# Editing a nanobody against Tenascin-R

An exposed isoleucine lies on a strand of this fibronectin type-III domain from human Tenascin-R, an extracellular matrix protein of the nervous system. Small polar side chains and acidic residues share the site with it. A script edited a 117-residue nanobody against this surface, each time working from the best design so far. All structures and binding outcomes here are computed predictions that only experiments could confirm.

Target sequence: SPRDLMVTASSETSISLIWTKASGPIDHYRITFTPSSGIASEVTVPKDRTSYTLTDLEPGAEYIISVTAERGRQQSLESTVDAFTGFRPI

Starting nanobody: DVQLVESGGGVVQPGGSLRLSCVASGYTGSFKYEGWYRQAPGKEREKVAHIFSEGSTKYADSAKGRFTISRDESKNTVYLQMNSLRPEDTAAYYCRALTSRRLEWYWGQGTLVTVSS

Here is the predicted structure of the unmutated complex.
């Protein structure tokens, strides 16, 4: 499973992530990101990546972000963090 | 559907302790995120602590060292142990949860904590 998901940077509309690669063969990673005031979104990330930057996020919002590794129909345990896009809405 | 019900609030003297409980019903899956929030009169609701499905926790600076969030999955219950309470901890306390598969947010109705001498 991917491990040690961490936020490396954030802006008003983006959050940059890094994680330790999954310990076995996988097809891809899946990142879910859910704002505290809204609906979840997800992206699929190639298996050779251990970083990704989420874009087009709501400013001034908290996000719950998880990464899992997938192989066929199997999913790893997830690694989860919270992050804040530090811009205050007007 | 999913319902979160808080309990354990009350009136306590400064320096005292309370343990809040939040029982979830109407949902048979797991929660990705469970947290405690509070809202003092005239203030915005703020996060106090949260716990992720894998057990890691995080606390607001105002709660660090005094409050402990924990979970009993067999009872679908998340707890907030509050020690060394201060008057500024007076607020309505709400639990909140994000479901793992549906990724839907839910709020409880709140339980009132009053810290006064």
């Amino acid at each position: 499973s991917p491990r040690d998901l961490m936020v490396t940077a954030s802006s008003e509309t983006s959050i940059s992530l890094i994680w330790t690669k999954a310990s076995g063969p996988i097809d891809h990673y899946r990142i879910t990101f859910t704002p505290s005031s809204g609906i979840a979104s997800e992206v699929t990330v190639p298996k050779d990546r251990t970083s990704y930057t989420l874009t087009d996020l709501e400013p001034g919002a908290e996000y719950i972000i998880s990464v899992t590794a997938e192989r066929g129909r199997q999913q790893s345990l997830e690694s989860t963090v919270d992050a804040f896009t530090g811009f205050r809405p007007i | 559907d999913v319902q979160l019900v808080e309990s354990g609030g009350g009136v306590v003297q400064p320096g005292g302790s309370l343990r809040l409980s939040c029982v979830a019903s109407g949902y048979t899956g797991s929660f990705k995120y469970e947290g405690w929030y509070r809202q003092a009169p005239g203030k915005e609701r703020e996060k106090v602590a949260h716990i992720f499905s894998e057990g890691s926790t995080k606390y607001a600076d105002s709660a660090k060292g005094r409050f402990t969030i924990s979970r009993d999955e067999s009872k679908n219950t998340v707890y907030l142990q509050m020690n060394s309470l201060r008057p500024e901890d007076t607020a309505a306390y709400y639990c909140r949860a994000l479901t793992s598969r549906r990724l839907e947010w839910y709020w409880g109705q709140g339980t009132l904590v009053t810290v006064s001498s």

Numbering runs sequentially along each chain, with no antibody scheme. At the start, the nanobody's Tyr33, Phe52, Leu98 and Trp105 gathered around that isoleucine, the target's Ile64. Its Lys32, Lys47 and Lys58 formed salt bridges among the target's Glu78, Glu62 and Asp82.

## Y33P and F52L

With Y33P in CDR1 and F52L in CDR2, the mutant was much less likely to bind, by the model. Both original rings had rested on the target's Ile64, and Phe52 also covered Thr80, Val81 and Asp82. No reliable binding arrangement emerged. Proline removes a ring's broad face and constrains the backbone, either of which may have hurt.

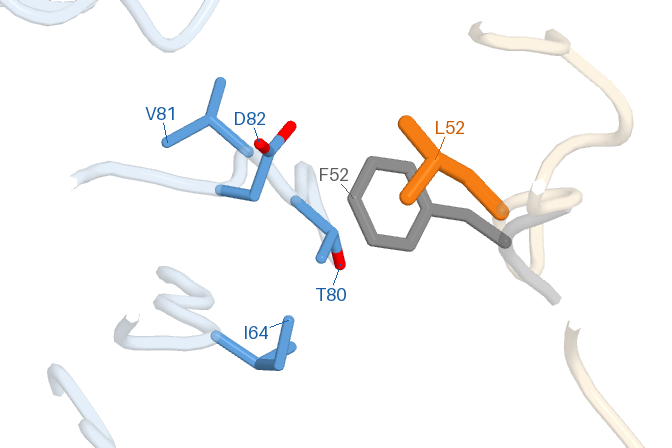
F52L laid onto the starting pose near Ile64, Thr80, Val81 and Asp82, with the old side chain gray, the new one orange and target residues blue. The close-ups each come from a single predicted structure, whose polar contacts are dashed; some don't hold up in repeat predictions, and the text doesn't count them.

## Y33F and F52L

Pairing Y33F with F52L made binding more likely in the model, and this became the best design so far. Phe33 stayed against the target's Ile64, while Leu52 touched just Thr80 and Val81. Nearby, the nanobody's Ser53 gained a hydrogen bond to Thr80. This mutant differed from the previous one only at position 33, so phenylalanine clearly suited that position better than proline.

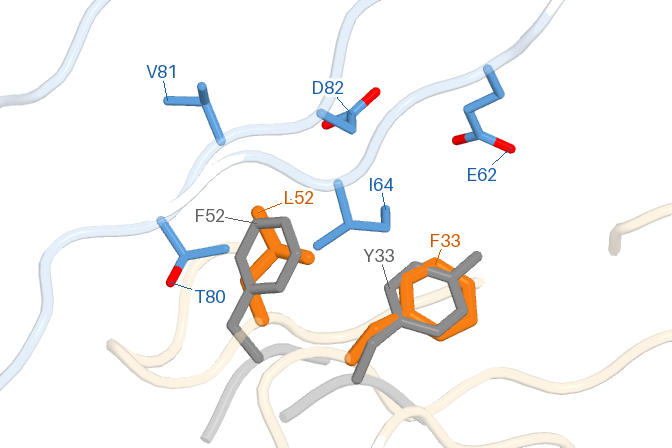
F52L and Y33F beside the target's Glu62, Ile64, Thr80, Val81 and Asp82.

## H50L and L98V

The predicted chance of binding fell sharply with H50L in CDR2 and L98V in CDR3. His50 had hydrogen-bonded to the target's Asp82, and Leu98 had lain across Thr34 and Ile64. The model could not place the mutant with confidence. Leucine cannot supply that hydrogen bond, and valine may be too short to cover the same patch.

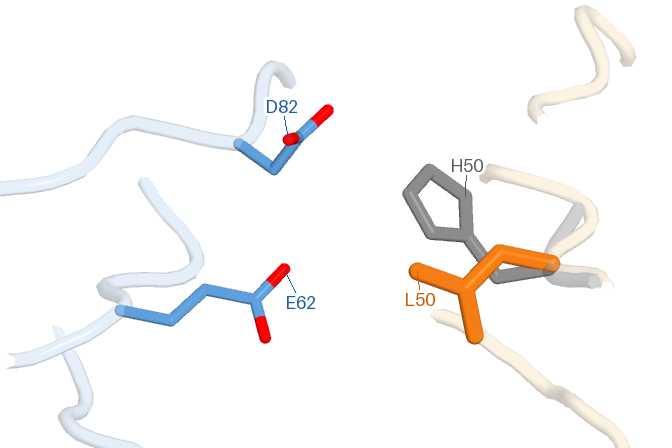
H50L laid onto the earlier pose, near the target's Glu62 and Asp82.

## L52N and S100T

L52N, together with S100T in CDR3, left the nanobody far less likely to bind, by the model, and its position was uncertain. Leu52 had covered the target's Thr80 and Val81, while Ser100 had hydrogen-bonded to Glu78. Threonine keeps a hydroxyl, so the polar asparagine facing valine is the easier suspect, though neither edit was tested alone.

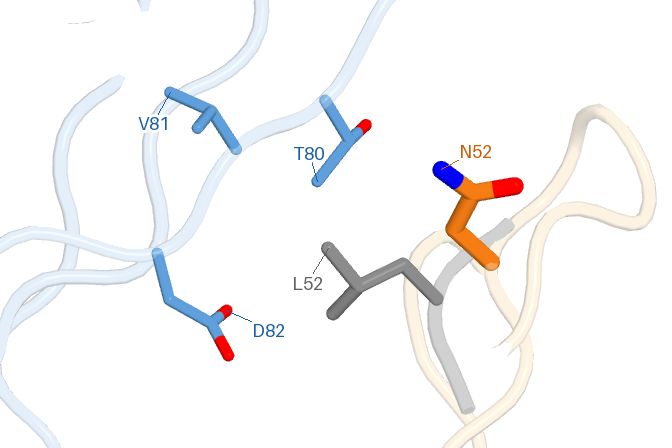
L52N next to the target's Thr80, Val81 and Asp82.

## R96Y and L103D

The model rated the CDR3 edits R96Y and L103D less likely to bind. Arg96 had hydrogen-bonded to the backbone of the target's Ser36, whereas Tyr96 bonded to Glu62. Asp103 kept leucine's contact with Ala40 but lost the target's Thr32. The nanobody's Ser53 also lost its bonds to Glu78 and Thr80, suggesting a disturbance beyond the edited loop.

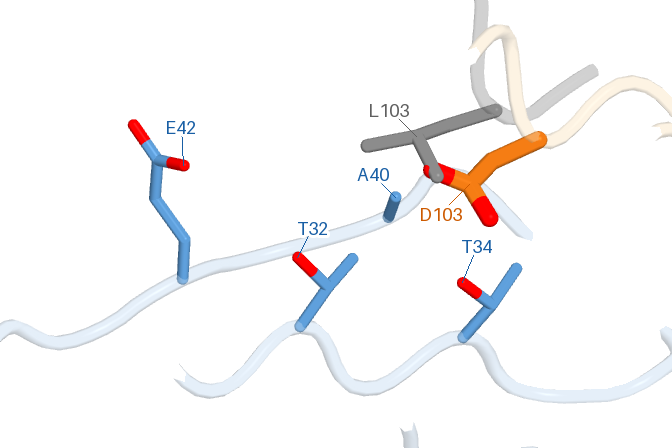
L103D among the target's Thr32, Thr34, Ala40 and Glu42.

## S53Y and L98K

A mutant carrying S53Y and L98K was much less likely to bind, the model found, and had no dependable placement. Ser53 had hydrogen-bonded to the target's Glu78 and Thr80, where tyrosine may be too bulky. Lysine brought a charge to the position where Leu98 had covered Thr34 and Ile64, probably a poor match for that uncharged surface.

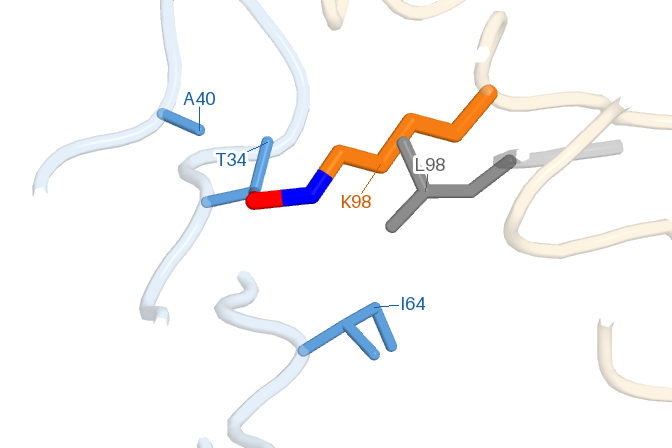
L98K near the target's Thr34, Ala40 and Ile64.

## L52I and S53R

Binding became less likely in the model with L52I and S53R. Ile52 still touched the target's Thr80 but no longer Val81. Arg53 formed a salt bridge with Glu78 in place of serine's hydrogen bonds to Glu78 and Thr80. The new charge pair apparently did not make up for the lost fit along this strand.

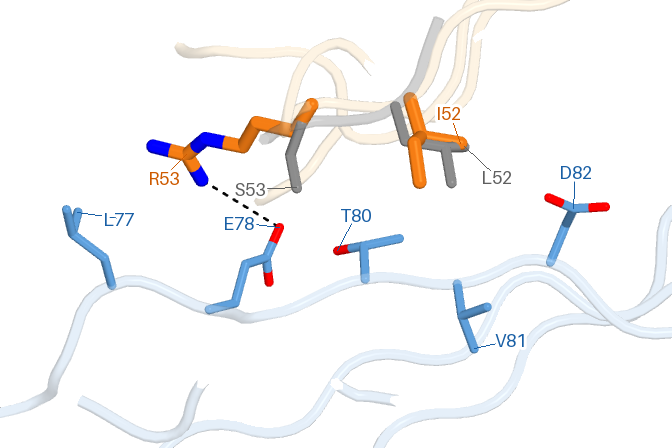
L52I and S53R along the target's Leu77, Glu78, Thr80, Val81 and Asp82.

## R96I and S100L

R96I and S100L greatly reduced the modelled likelihood of binding, leaving no trustworthy complex to inspect. Arg96 had hydrogen-bonded to the backbone of the target's Ser36, and Ser100 to Glu78. Neither hydrocarbon replacement can donate such a bond, which may explain the drop.

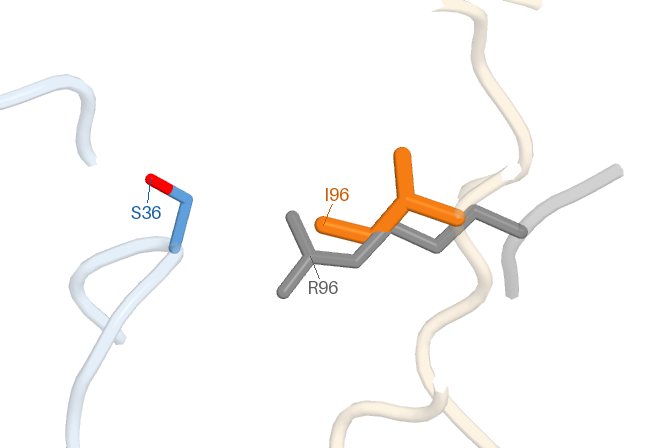
R96I beside the target's Ser36.

## E54Y and S100E

With E54Y in CDR2 and S100E, the nanobody was far less likely to bind, according to the model. Glu54 had hydrogen-bonded to the backbone of the target's Thr80, but Tyr54 bonded to that of Glu78. Glu100 replaced serine's hydrogen bond to Glu78 with a like charge close by, a plausible source of repulsion. The nanobody's Ser53 also lost its bond to Glu78.

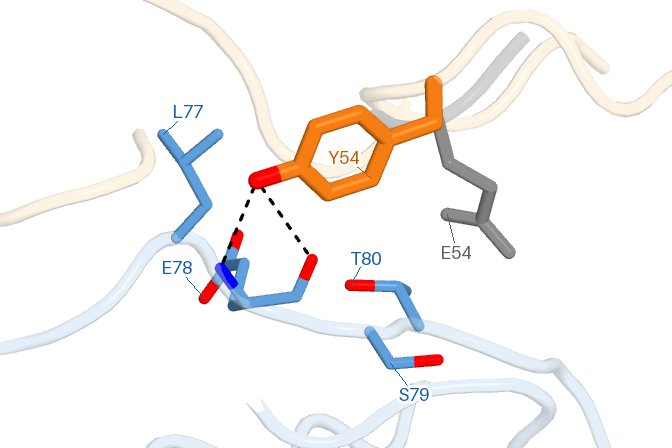
E54Y alongside the target's Leu77, Glu78, Ser79 and Thr80.

## E54Q and S56T

The CDR2 edits E54Q and S56T were more likely to bind, by the model, and were carried forward. Gln54 kept glutamate's hydrogen bond to the backbone of the target's Thr80, although the nanobody's Ser53 lost its bond to Glu78. Neither serine nor threonine at position 56 touched the target consistently. Shedding a negative charge near an acidic surface may have helped, but the contacts themselves showed no gain.

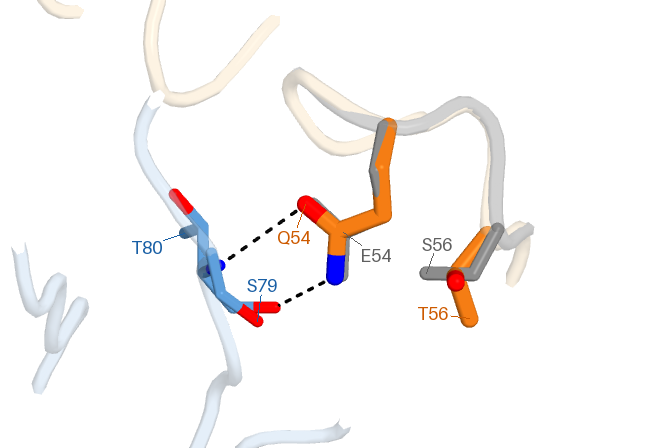
E54Q and S56T with the target's Ser79 and Thr80.

## K32Y and F33H

The model judged binding much less likely after K32Y and F33H in CDR1. Lys32 had hydrogen-bonded to the target's Thr32 and Ser66 and formed a salt bridge with Glu78, while Tyr32 merely leaned on Ser66 and Glu78. His33 still met Ile64, with a more polar ring. The nanobody's Gln54 and Ser100 lost hydrogen bonds, though Ser53 regained one, so the larger residue at 32 may have shifted its neighbors.

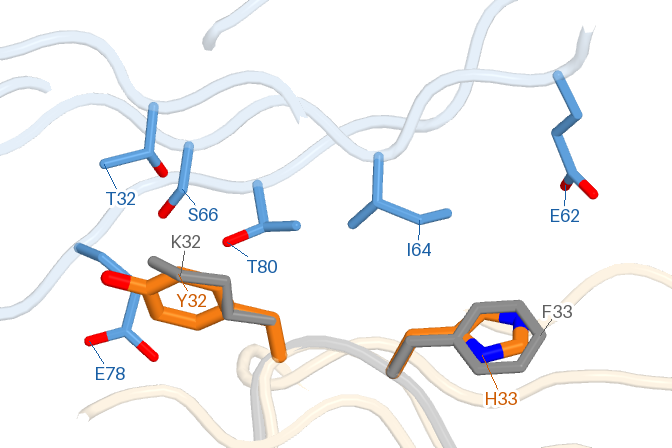
K32Y and F33H facing the target's Thr32, Glu62, Ile64, Ser66, Glu78 and Thr80.

## S30F and L103F

S30F in CDR1 and L103F lowered the predicted likelihood of binding. Ser30 had only grazed the target's Glu78, and Phe30 found no lasting partner. Phe103 reached the target's Thr32 as well as Ala40, while a hydrogen bond to Glu78 passed from the nanobody's Ser100 to Ser53. These contacts do not clearly explain the decline.

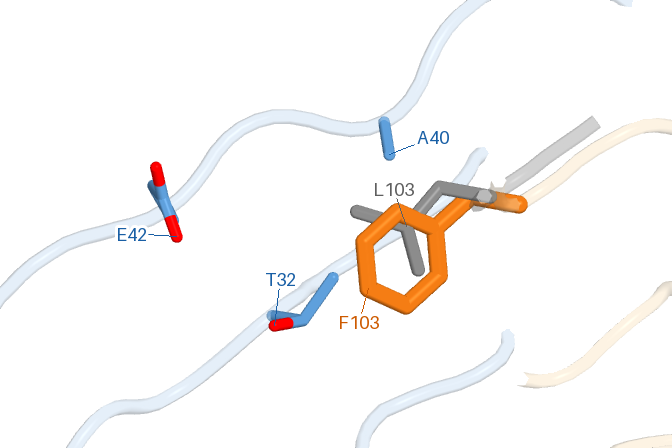
L103F near the target's Thr32, Ala40 and Glu42.

## L52K and S53M

By the model, L52K with S53M was far less likely to bind, and no convincing arrangement appeared. Leu52 had sat against the target's Thr80 and Val81, with Ser53 hydrogen-bonded to Thr80. The edits put a charge at the nonpolar contact and removed the hydroxyl next door, and either could have unsettled CDR2.

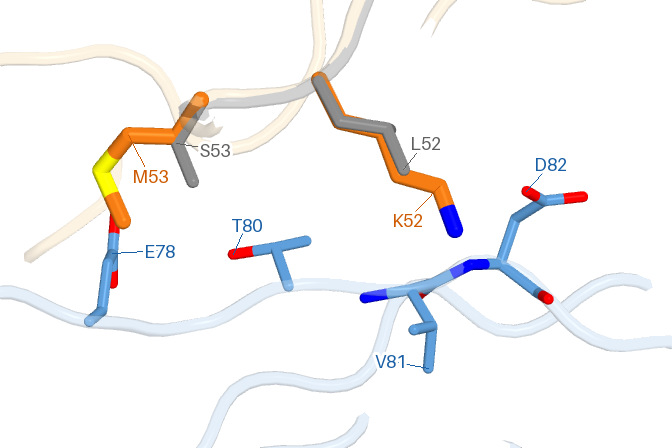
L52K and S53M laid onto the earlier pose, by the target's Glu78, Thr80, Val81 and Asp82.

## K32W and S53Q

The mutant with K32W and S53Q was also much less likely to bind in the model, which could not settle on a placement. Lys32 and Ser53 had both touched the target's Glu78, with Ser53 also bonded to Thr80. Enlarging both side chains may have overcrowded that corner.

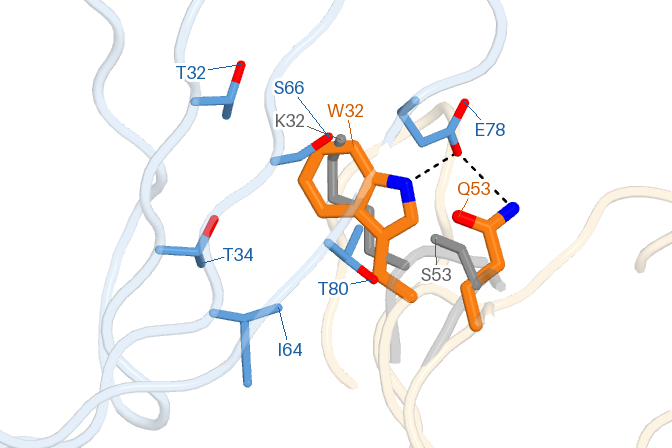
K32W and S53Q around the target's Thr32, Thr34, Ile64, Ser66, Glu78 and Thr80.

## F33H and H50K

Combining F33H with H50K cut the modelled chance of binding steeply. His33 remained on the target's Ile64, and Lys50 added salt bridges with Glu62 and Asp82 where His50 had simply touched Asp82. The contact list looked richer, so it does not explain the result. Both mutants containing His33 fared badly, hinting that Ile64 prefers a less polar ring.

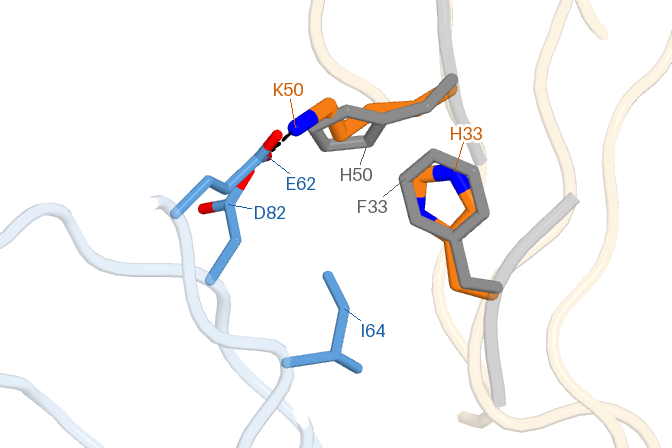
H50K and F33H opposite the target's Glu62, Ile64 and Asp82.

## K32L and S100Q

K32L and S100Q made the nanobody more likely to bind, by the model, giving a new best design so far. Leu32 rested against the target's Ser66 and Glu78, without lysine's hydrogen bonds or salt bridge. Gln100 only brushed Gln75 and Glu78, where serine had hydrogen-bonded to Glu78, and the nanobody's Ser53 regained its bond to that glutamate. The lysine's salt bridge was evidently dispensable here. Leucine may simply fit well, but the credit belongs to the pair.

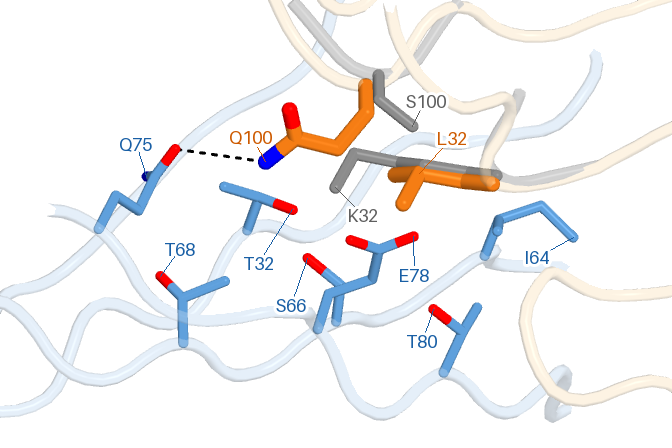
K32L and S100Q among the target's Thr32, Ile64, Ser66, Gln75, Glu78 and Thr80.

## L32A and L98G

Trimming side chains with L32A and L98G made predicted binding far less likely, with no credible complex. Leu32 had covered the target's Ser66 and Glu78, and Leu98 its Thr34 and Ile64. Alanine and glycine probably left gaps, and glycine may also have loosened CDR3.

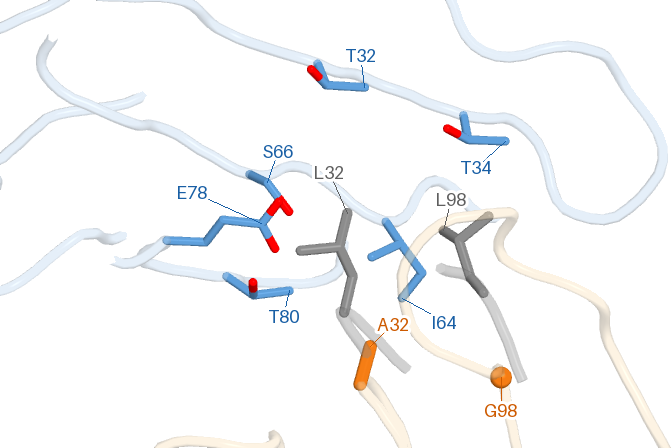
L32A and L98G over the target's Thr32, Thr34, Ile64, Ser66, Glu78 and Thr80.

## What this target wants

The best design overall carried K32L, Y33F, F52L, E54Q, S56T and S100Q. By the model it was much more likely to bind than the starting nanobody, and its interface was predicted with confidence.

Final nanobody: DVQLVESGGGVVQPGGSLRLSCVASGYTGSFLFEGWYRQAPGKEREKVAHILSQGTTKYADSAKGRFTISRDESKNTVYLQMNSLRPEDTAAYYCRALTQRRLEWYWGQGTLVTVSS

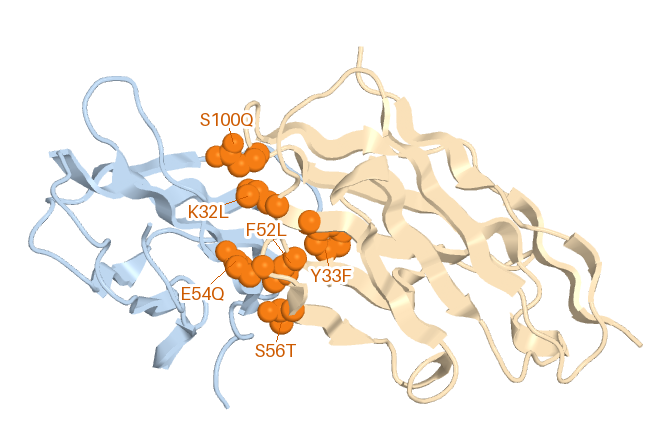
The final complex, with the target pale blue, the nanobody pale orange and side chains that differ from the start as orange spheres.

The predictions favor a nonpolar cover over the target's Ile64 and Thr34, supplied by the nanobody's Phe33, Leu98 and Trp105. Medium-sized leucines flank it, with Leu32 on Ser66 and Glu78, Leu52 on Thr80 and Val81, and Leu103 on the target's Thr32 and Ala40.

Along the target's Glu78 to Thr80 stretch, they favor neutral hydrogen-bonding residues: a small serine at nanobody position 53 and glutamine at 54. The nanobody's Arg96 holds the backbone of Ser36, and its His50 touches Asp82. Lys47 and Lys58, never edited, pair with the target's Glu62 and Asp82.

Because edits came in pairs, most warnings are tentative. The predictions argue against proline or histidine at nanobody position 33, large rings at 32, polar residues at 52, anything larger than serine at 53, a shortened or charged residue at 98, and an added acid near the target's Glu78. Extra salt bridges did not rescue the mutants that gained them, so fit appears to matter more here than added charge.